Mutating a nanobody against ribosomal protein uS15c

Target, small ribosomal subunit protein uS15c: MKKNSFISVISDEKKEENKGSVEFQVFCFTNKIRRLTLHLELHKKDYSSQRGLRKTLGKRQRLLAYLLKINGVRYKELISKLNIRELKTR

Starting nanobody: EVQLVESGGGLVQPGGSLRLSCTASGMINSNNSMGWYRQAPGNQRELAATILDDGFTLYADSVKGRFTISRDKNTVYLQMNSLKPEDTAVYYCHLKDFTLYGFGVKYWGQGTQVTVSS

Predicted starting complex, target first:
Amino acid sequence: MKKNSFISVISDEKKEENKGSVEFQVFCFTNKIRRLTLHLELHKKDYSSQRGLRKTLGKRQRLLAYLLKINGVRYKELISKLNIRELKTR
Amino acid sequence: EVQLVESGGGLVQPGGSLRLSCTASGMINSNNSMGWYRQAPGNQRELAATILDDGFTLYADSVKGRFTISRDKNTVYLQMNSLKPEDTAVYYCHLKDFTLYGFGVKYWGQGTQVTVSS
Repeated sequence: MKKNSFISVISDEKKEENKGSVEFQVFCFTNKIRRLTLHLELHKKDYSSQRGLRKTLGKRQRLLAYLLKINGVRYKELISKLNIRELKTR
Repeated sequence: EVQLVESGGGLVQPGGSLRLSCTASGMINSNNSMGWYRQAPGNQRELAATILDDGFTLYADSVKGRFTISRDKNTVYLQMNSLKPEDTAVYYCHLKDFTLYGFGVKYWGQGTQVTVSS
């Protein structure tokens, strides 16, 4: 059901605004981050992918910070669903 | 903490098959990958195969088409077919927890010996 959990989340939001949403973008970045992390275990000298991983981490961090600022409830729900560690406060 | 227990290693002839299993126990975050690394004498430990919680798989080029990784929740399996002498190594079960912005904590099993020899 884990792929179905992603599909289930998307299905619930699909009828409204799921593809442009902050939550969907964070989810996509999270999947990219996980796959790049594993890819780099096999290809440790792939510096292009290392750069891509750092950029993607930064993009996700900025979206999470934005979501936290505008809607703490949505932020908390997203972090829980994706099992992502909460952002440090400034 | 997470504990990993491997089984299924042994001695097999070239062309043979083995099936490794590993069960993770303890405080397991659902956002993880499980997989197998291997280390031959005199070499560095290298990733052989890994599988994410969502079913995404990745294989080293040296095992593609011969090894198949699968999982059932917190148990991961490695079906190793068409084994070659160069597959001889200690195989370590591995779990990577992705709770820290993609910089997950890594856990290792004790290792199980696979020997492919005539």

The site combined a helical surface of the target, including Arg34, Arg35, Thr37, Leu38, Glu41 and Leu42, with a loop running from Asn83 to Thr89. It offered hydrophobic patches among charged, mostly basic, side chains. Nanobody residues are numbered sequentially along the chain, without an antibody numbering scheme.

All structures and binding effects were computed, and none was measured. Each mutant was built on and compared with the template, meaning the best design up to that point.

1. Mutating serine 33 to isoleucine in CDR1 was predicted to be severely damaging. The small serine had rested against target Leu38, whereas the mutant could not be placed reliably on the target. A leucine might seem to invite a hydrophobic partner, but there was probably too little room for a branched side chain.

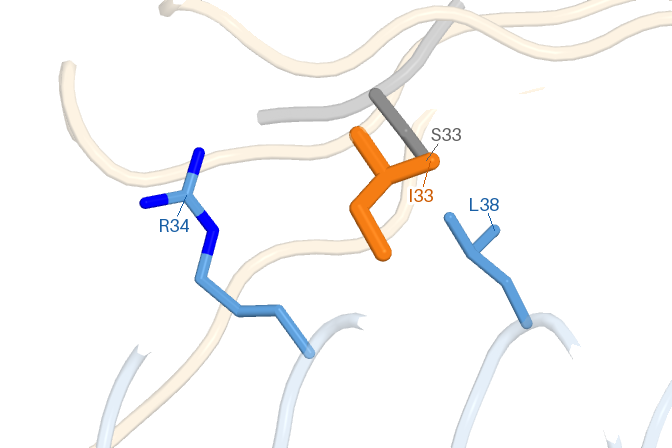
Serine 33 to isoleucine beside target Arg34 and Leu38, with the old side chain in gray, the new one in orange and target residues in blue. These views use one predicted model apiece and draw its polar contacts as dashes; only those that persist from model to model count as bonds in the text.

2. Changing phenylalanine 103 to methionine in CDR3 was tolerated in silico. The ring had touched target Leu57, and the methionine found no lasting partner. That contact apparently contributed little. With nothing gained, the template kept Phe103.

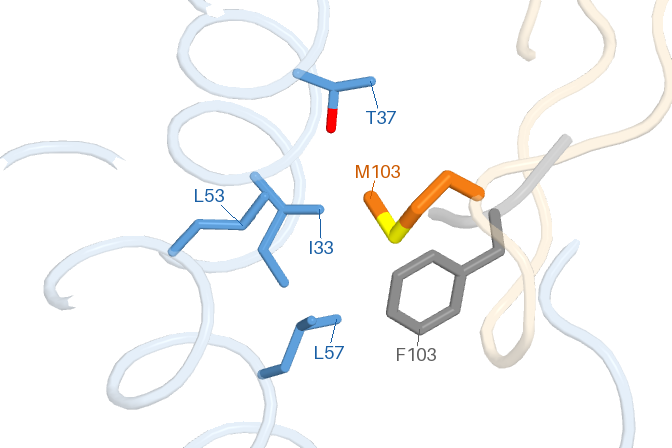
Phenylalanine 103 to methionine, with target Ile33, Thr37, Leu53 and Leu57.

3. With aspartate 53 to glutamine in CDR2, computed binding went down. The aspartate had formed a salt bridge with target Arg34, and the mutant's binding mode was uncertain. Glutamine can form hydrogen bonds but is neutral, so the loss of a charge complementing the arginine was a likely cause.

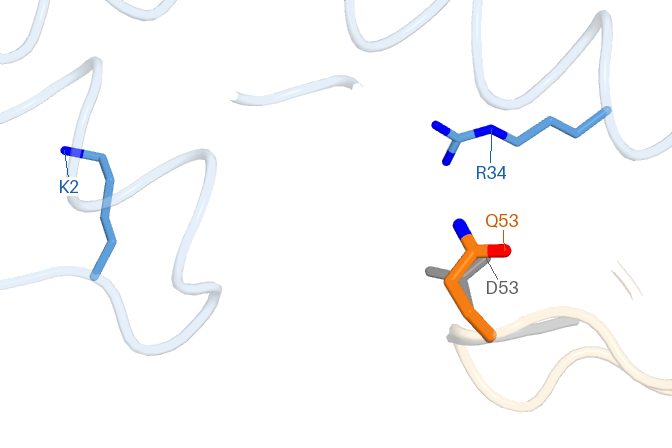
Aspartate 53 to glutamine, with target Lys2 and Arg34.

4. The CDR2 mutant leucine 52 to aspartate underperformed badly in silico. Leu52 had nestled against target Arg34 and Leu38, and no dependable complex emerged without it. Although an acid near an arginine looks attractive, this one probably replaced useful nonpolar contact with a charge that was costly to bury.

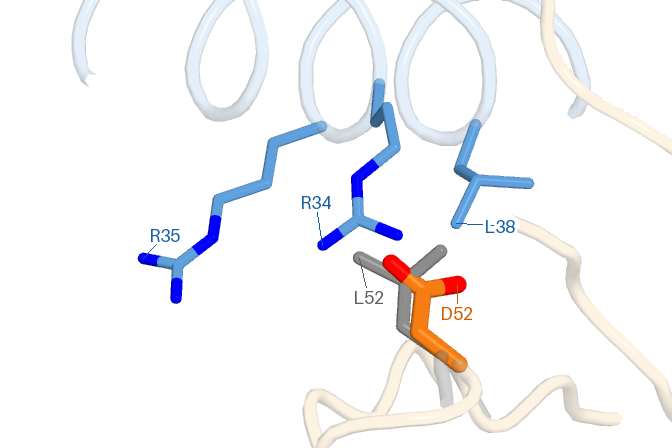
Leucine 52 to aspartate, overlaid on the template's pose, with target Arg34, Arg35 and Leu38.

5. Predicted binding was much weaker for leucine 52 to phenylalanine. This mutant also lacked a trustworthy placement, even though it kept a hydrophobic group to offer target Arg34 and Leu38. Together, the two substitutions suggested that the position needed both the nonpolar character and the shape of leucine.

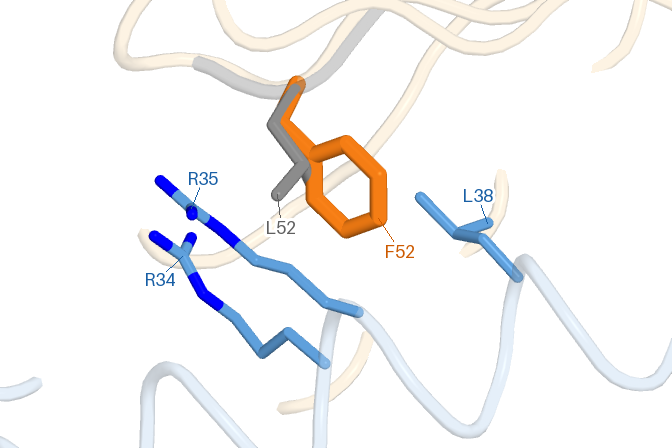
Leucine 52 to phenylalanine, overlaid on the template's pose, with target Arg34, Arg35 and Leu38.

6. Mutating phenylalanine 98 to tyrosine in CDR3 was predicted to be damaging. The original ring had lain across target Arg34, Thr37 and Leu38, while the mutant's position on the target was in doubt. Tyrosine adds only a hydroxyl, which may have lacked space or a hydrogen-bonding partner.

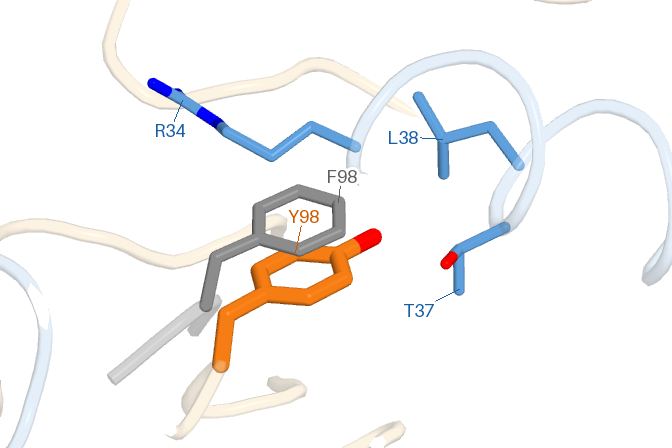
Phenylalanine 98 to tyrosine, with target Arg34, Thr37 and Leu38.

7. The CDR3 mutant aspartate 97 to glutamate outperformed the template in silico. Asp97 had made no persistent target contact, but Glu97 formed a salt bridge with target Arg85. The extra methylene presumably brought the same charge within reach. Nearby, nanobody Thr99 gained contact with target Leu87, and nanobody Leu100 with target Ile79 and Glu86. This mutant became the template.

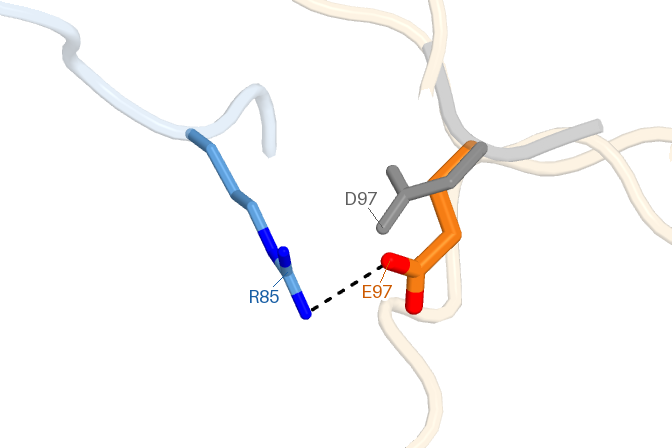
Aspartate 97 to glutamate, with target Arg85.

8. Changing asparagine 29 to phenylalanine in CDR1 was predicted to be advantageous. The asparagine, hydrogen-bonded to target Asn83 in the starting design, only grazed Asn83, Ile84 and Arg85 in the current template. Phenylalanine settled against all three, its broad ring probably covering the loop better. Nanobody Asn31 traded packing against target Asn83 for a main-chain hydrogen bond with it and gained contact with target Arg34, while nanobody Thr99 met target Arg85. Phe29 was carried forward alongside Glu97.

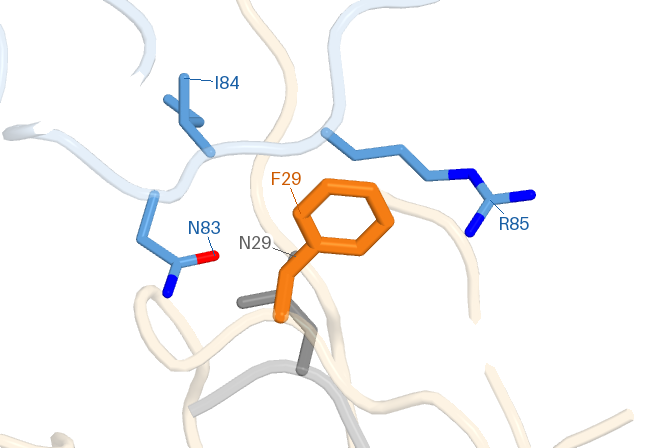
Asparagine 29 to phenylalanine, with target Asn83, Ile84 and Arg85.

9. Computed binding fell sharply with asparagine 31 to lysine in CDR1. The asparagine had hydrogen-bonded to target Arg34 and to the backbone of target Leu82. Lysine kept the main-chain bond to target Asn83 and lay along the loop, but it lost those other bonds and put a positive charge near Arg34. Repulsion and the missing amide probably both contributed.

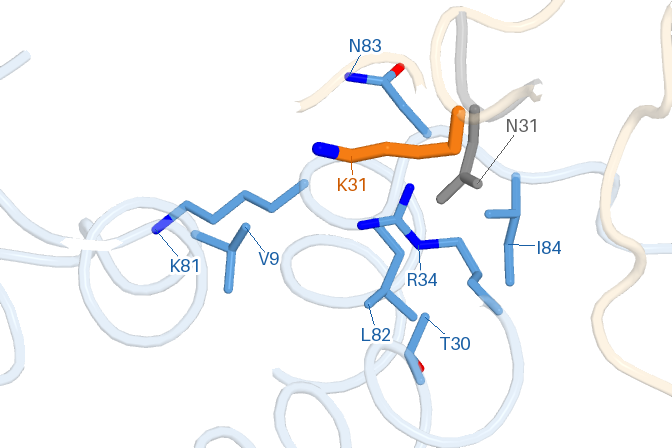
Asparagine 31 to lysine, with target residues including Arg34, Leu82, Asn83 and Ile84.

10. Mutating tyrosine 101 to serine in CDR3 left predicted binding about the same. The ring had leaned on target Gln61 and Leu87, whereas serine merely brushed target Leu57, Arg60 and Leu87. Shedding so much side chain at no evident cost suggested a peripheral role. The template retained Tyr101.

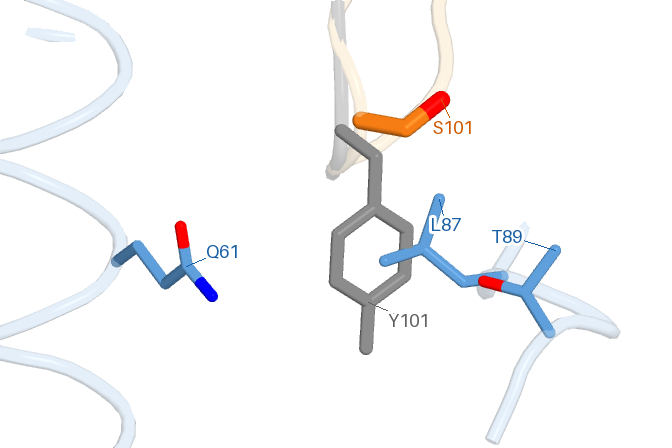
Tyrosine 101 to serine, with target Gln61, Leu87 and Thr89.

11. The CDR2 mutant leucine 58 to asparagine was predicted to be tolerated. Leucine had contacted target Leu38 and Leu42, and asparagine reached only Leu42. Nanobody Ser33 also lost touch with Leu38, nanobody Tyr101 left target Leu87, and framework Tyr37 lost its hydrogen bond to target Glu41. New interactions may have compensated: the nanobody's Ser30 backbone bonded to target Asn83, and its Leu47 met Glu41. The mutation was not kept.

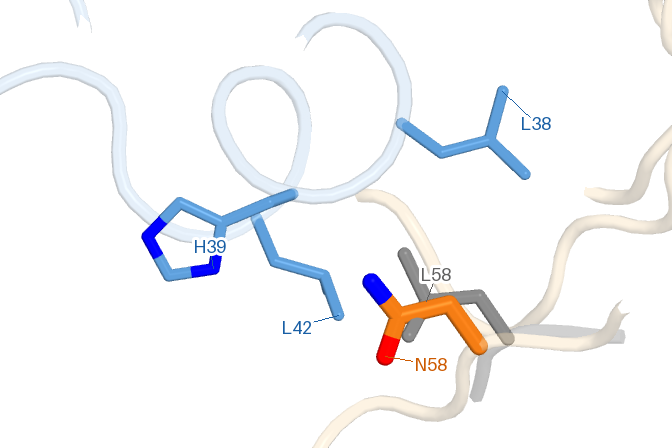
Leucine 58 to asparagine, with target Leu38, His39 and Leu42.

12. Predicted binding was stronger with glycine 104 to serine in CDR3. Neither residue made sustained contact with the target. Elsewhere, the nanobody's Ser30 backbone gained a hydrogen bond to target Asn83 and its Lys96 met target Leu38, while its Asp54 lost a salt bridge to target Arg35 and its Tyr101 left target Gln61. These shifts did not clearly explain the gain. Serine is less flexible than glycine and may have steadied CDR3. Ser104 joined Phe29 and Glu97 in the template.

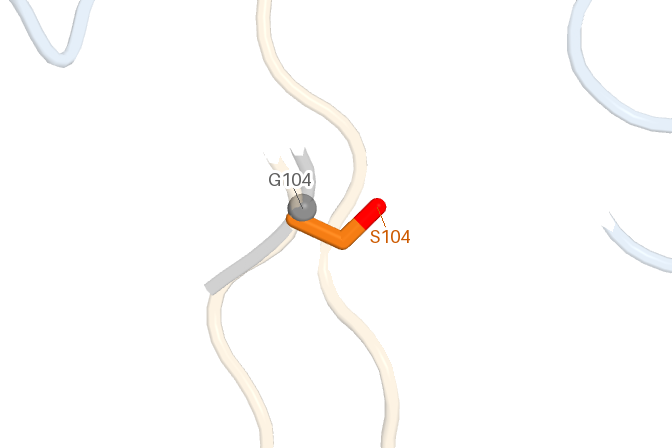
Glycine 104 to serine, with no target residue close enough to be drawn.

13. Changing valine 105 to isoleucine in CDR3 made no appreciable difference in silico. Isoleucine preserved the contact with target Arg85 and extended to target Leu87. The extra methyl group evidently fitted but added little, so Val105 stayed.

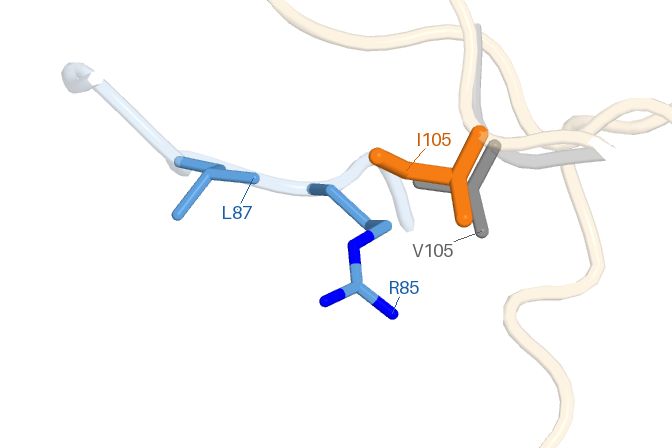
Valine 105 to isoleucine, with target Arg85 and Leu87.

14. With leucine 100 to isoleucine in CDR3, computed binding held roughly level. Both residues hydrogen-bonded through their backbone to target Arg60 and to the main chain of target Arg85, and both touched target Ile84 and Glu86. Isoleucine exchanged target Ile79 for Leu64, and nanobody Asp54 regained its salt bridge to target Arg35. Backbone bonds need no particular side chain, which may explain why either isomer served. Leu100 was retained.

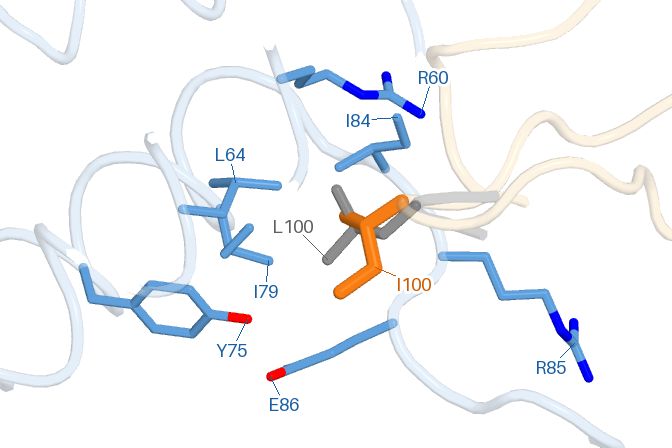
Leucine 100 to isoleucine, with target residues including Arg60, Leu64, Ile79, Ile84, Arg85 and Glu86.

15. The CDR1 mutant asparagine 31 to glutamine matched the template in silico. Glutamine reproduced the hydrogen bonds to target Arg34 and to the backbones of Leu82 and Asn83. On the nanobody, Ser30 rearranged its bonds to that loop, Asp54 paired with target Arg35, and Phe98 lost a main-chain bond to target Arg85. Set beside the lysine mutant, this suggested that a neutral amide mattered more than its exact length. Asn31 remained.

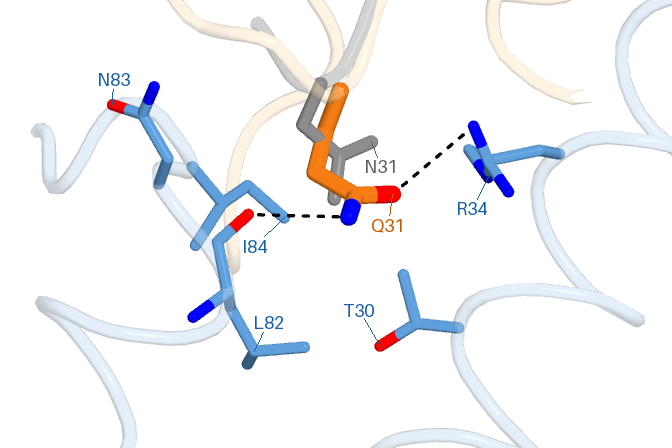
Asparagine 31 to glutamine, with target Thr30, Arg34, Leu82, Asn83 and Ile84.

16. Tyrosine 101 to serine, now on the template containing Ser104, was predicted to be neutral. Here the tyrosine had rested on target Leu87 and Lys88. Serine only skimmed target Leu57 and Arg60, while nanobody Leu100 gained contact with target Leu64. The ring thus seemed dispensable in both backgrounds, but removing it offered no advantage, and the template stood.

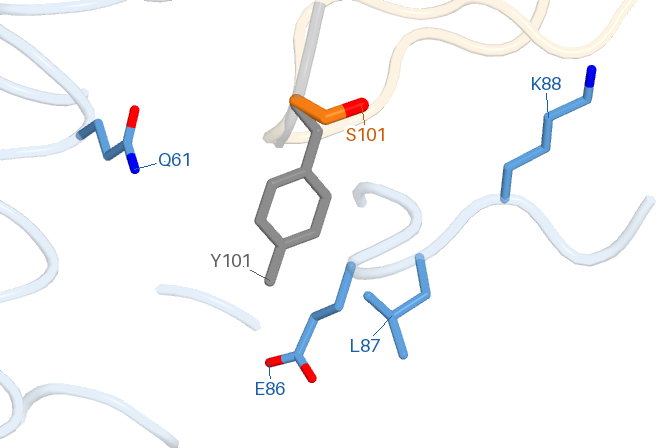
Tyrosine 101 to serine, with target Gln61, Glu86, Leu87 and Lys88.

The best design overall was mutant 12, which combined asparagine 29 to phenylalanine, aspartate 97 to glutamate and glycine 104 to serine. It far outperformed the starting nanobody in silico, and its interface was modelled with confidence.

Final nanobody: EVQLVESGGGLVQPGGSLRLSCTASGMIFSNNSMGWYRQAPGNQRELAATILDDGFTLYADSVKGRFTISRDKNTVYLQMNSLKPEDTAVYYCHLKEFTLYGFSVKYWGQGTQVTVSS

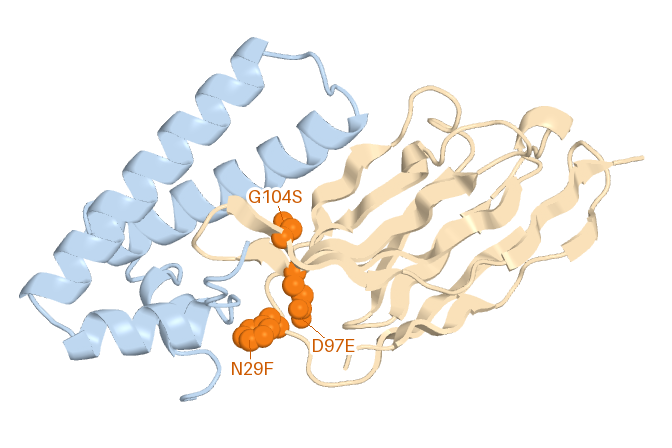
The final complex, with the target in pale blue, the nanobody in pale orange and side chains that differ from the start as orange spheres.

On the helical surface, the predictions favored a close fit around target Arg34 and Leu38. The nanobody was best served by a small residue at 33, leucine at 52, an unhydroxylated aromatic ring at 98, an acid at 53 and a neutral amide at 31. Along the target loop from Asn83 to Leu87, they favored phenylalanine at nanobody position 29 and glutamate at 97, long enough to reach Arg85. Main-chain hydrogen bonds from nanobody residues 31 and 100 also held this loop, with either leucine or isoleucine suiting 100. Serine was preferred to glycine at 104, probably for an indirect reason, while 58, 101, 103 and 105 accepted the substitutions tried.

The changes to avoid, according to the predictions, were added bulk at 33, 52 or 98, a charge in place of Leu52, loss of the acid at 53, and a positive charge at 31 facing the target's Arg34.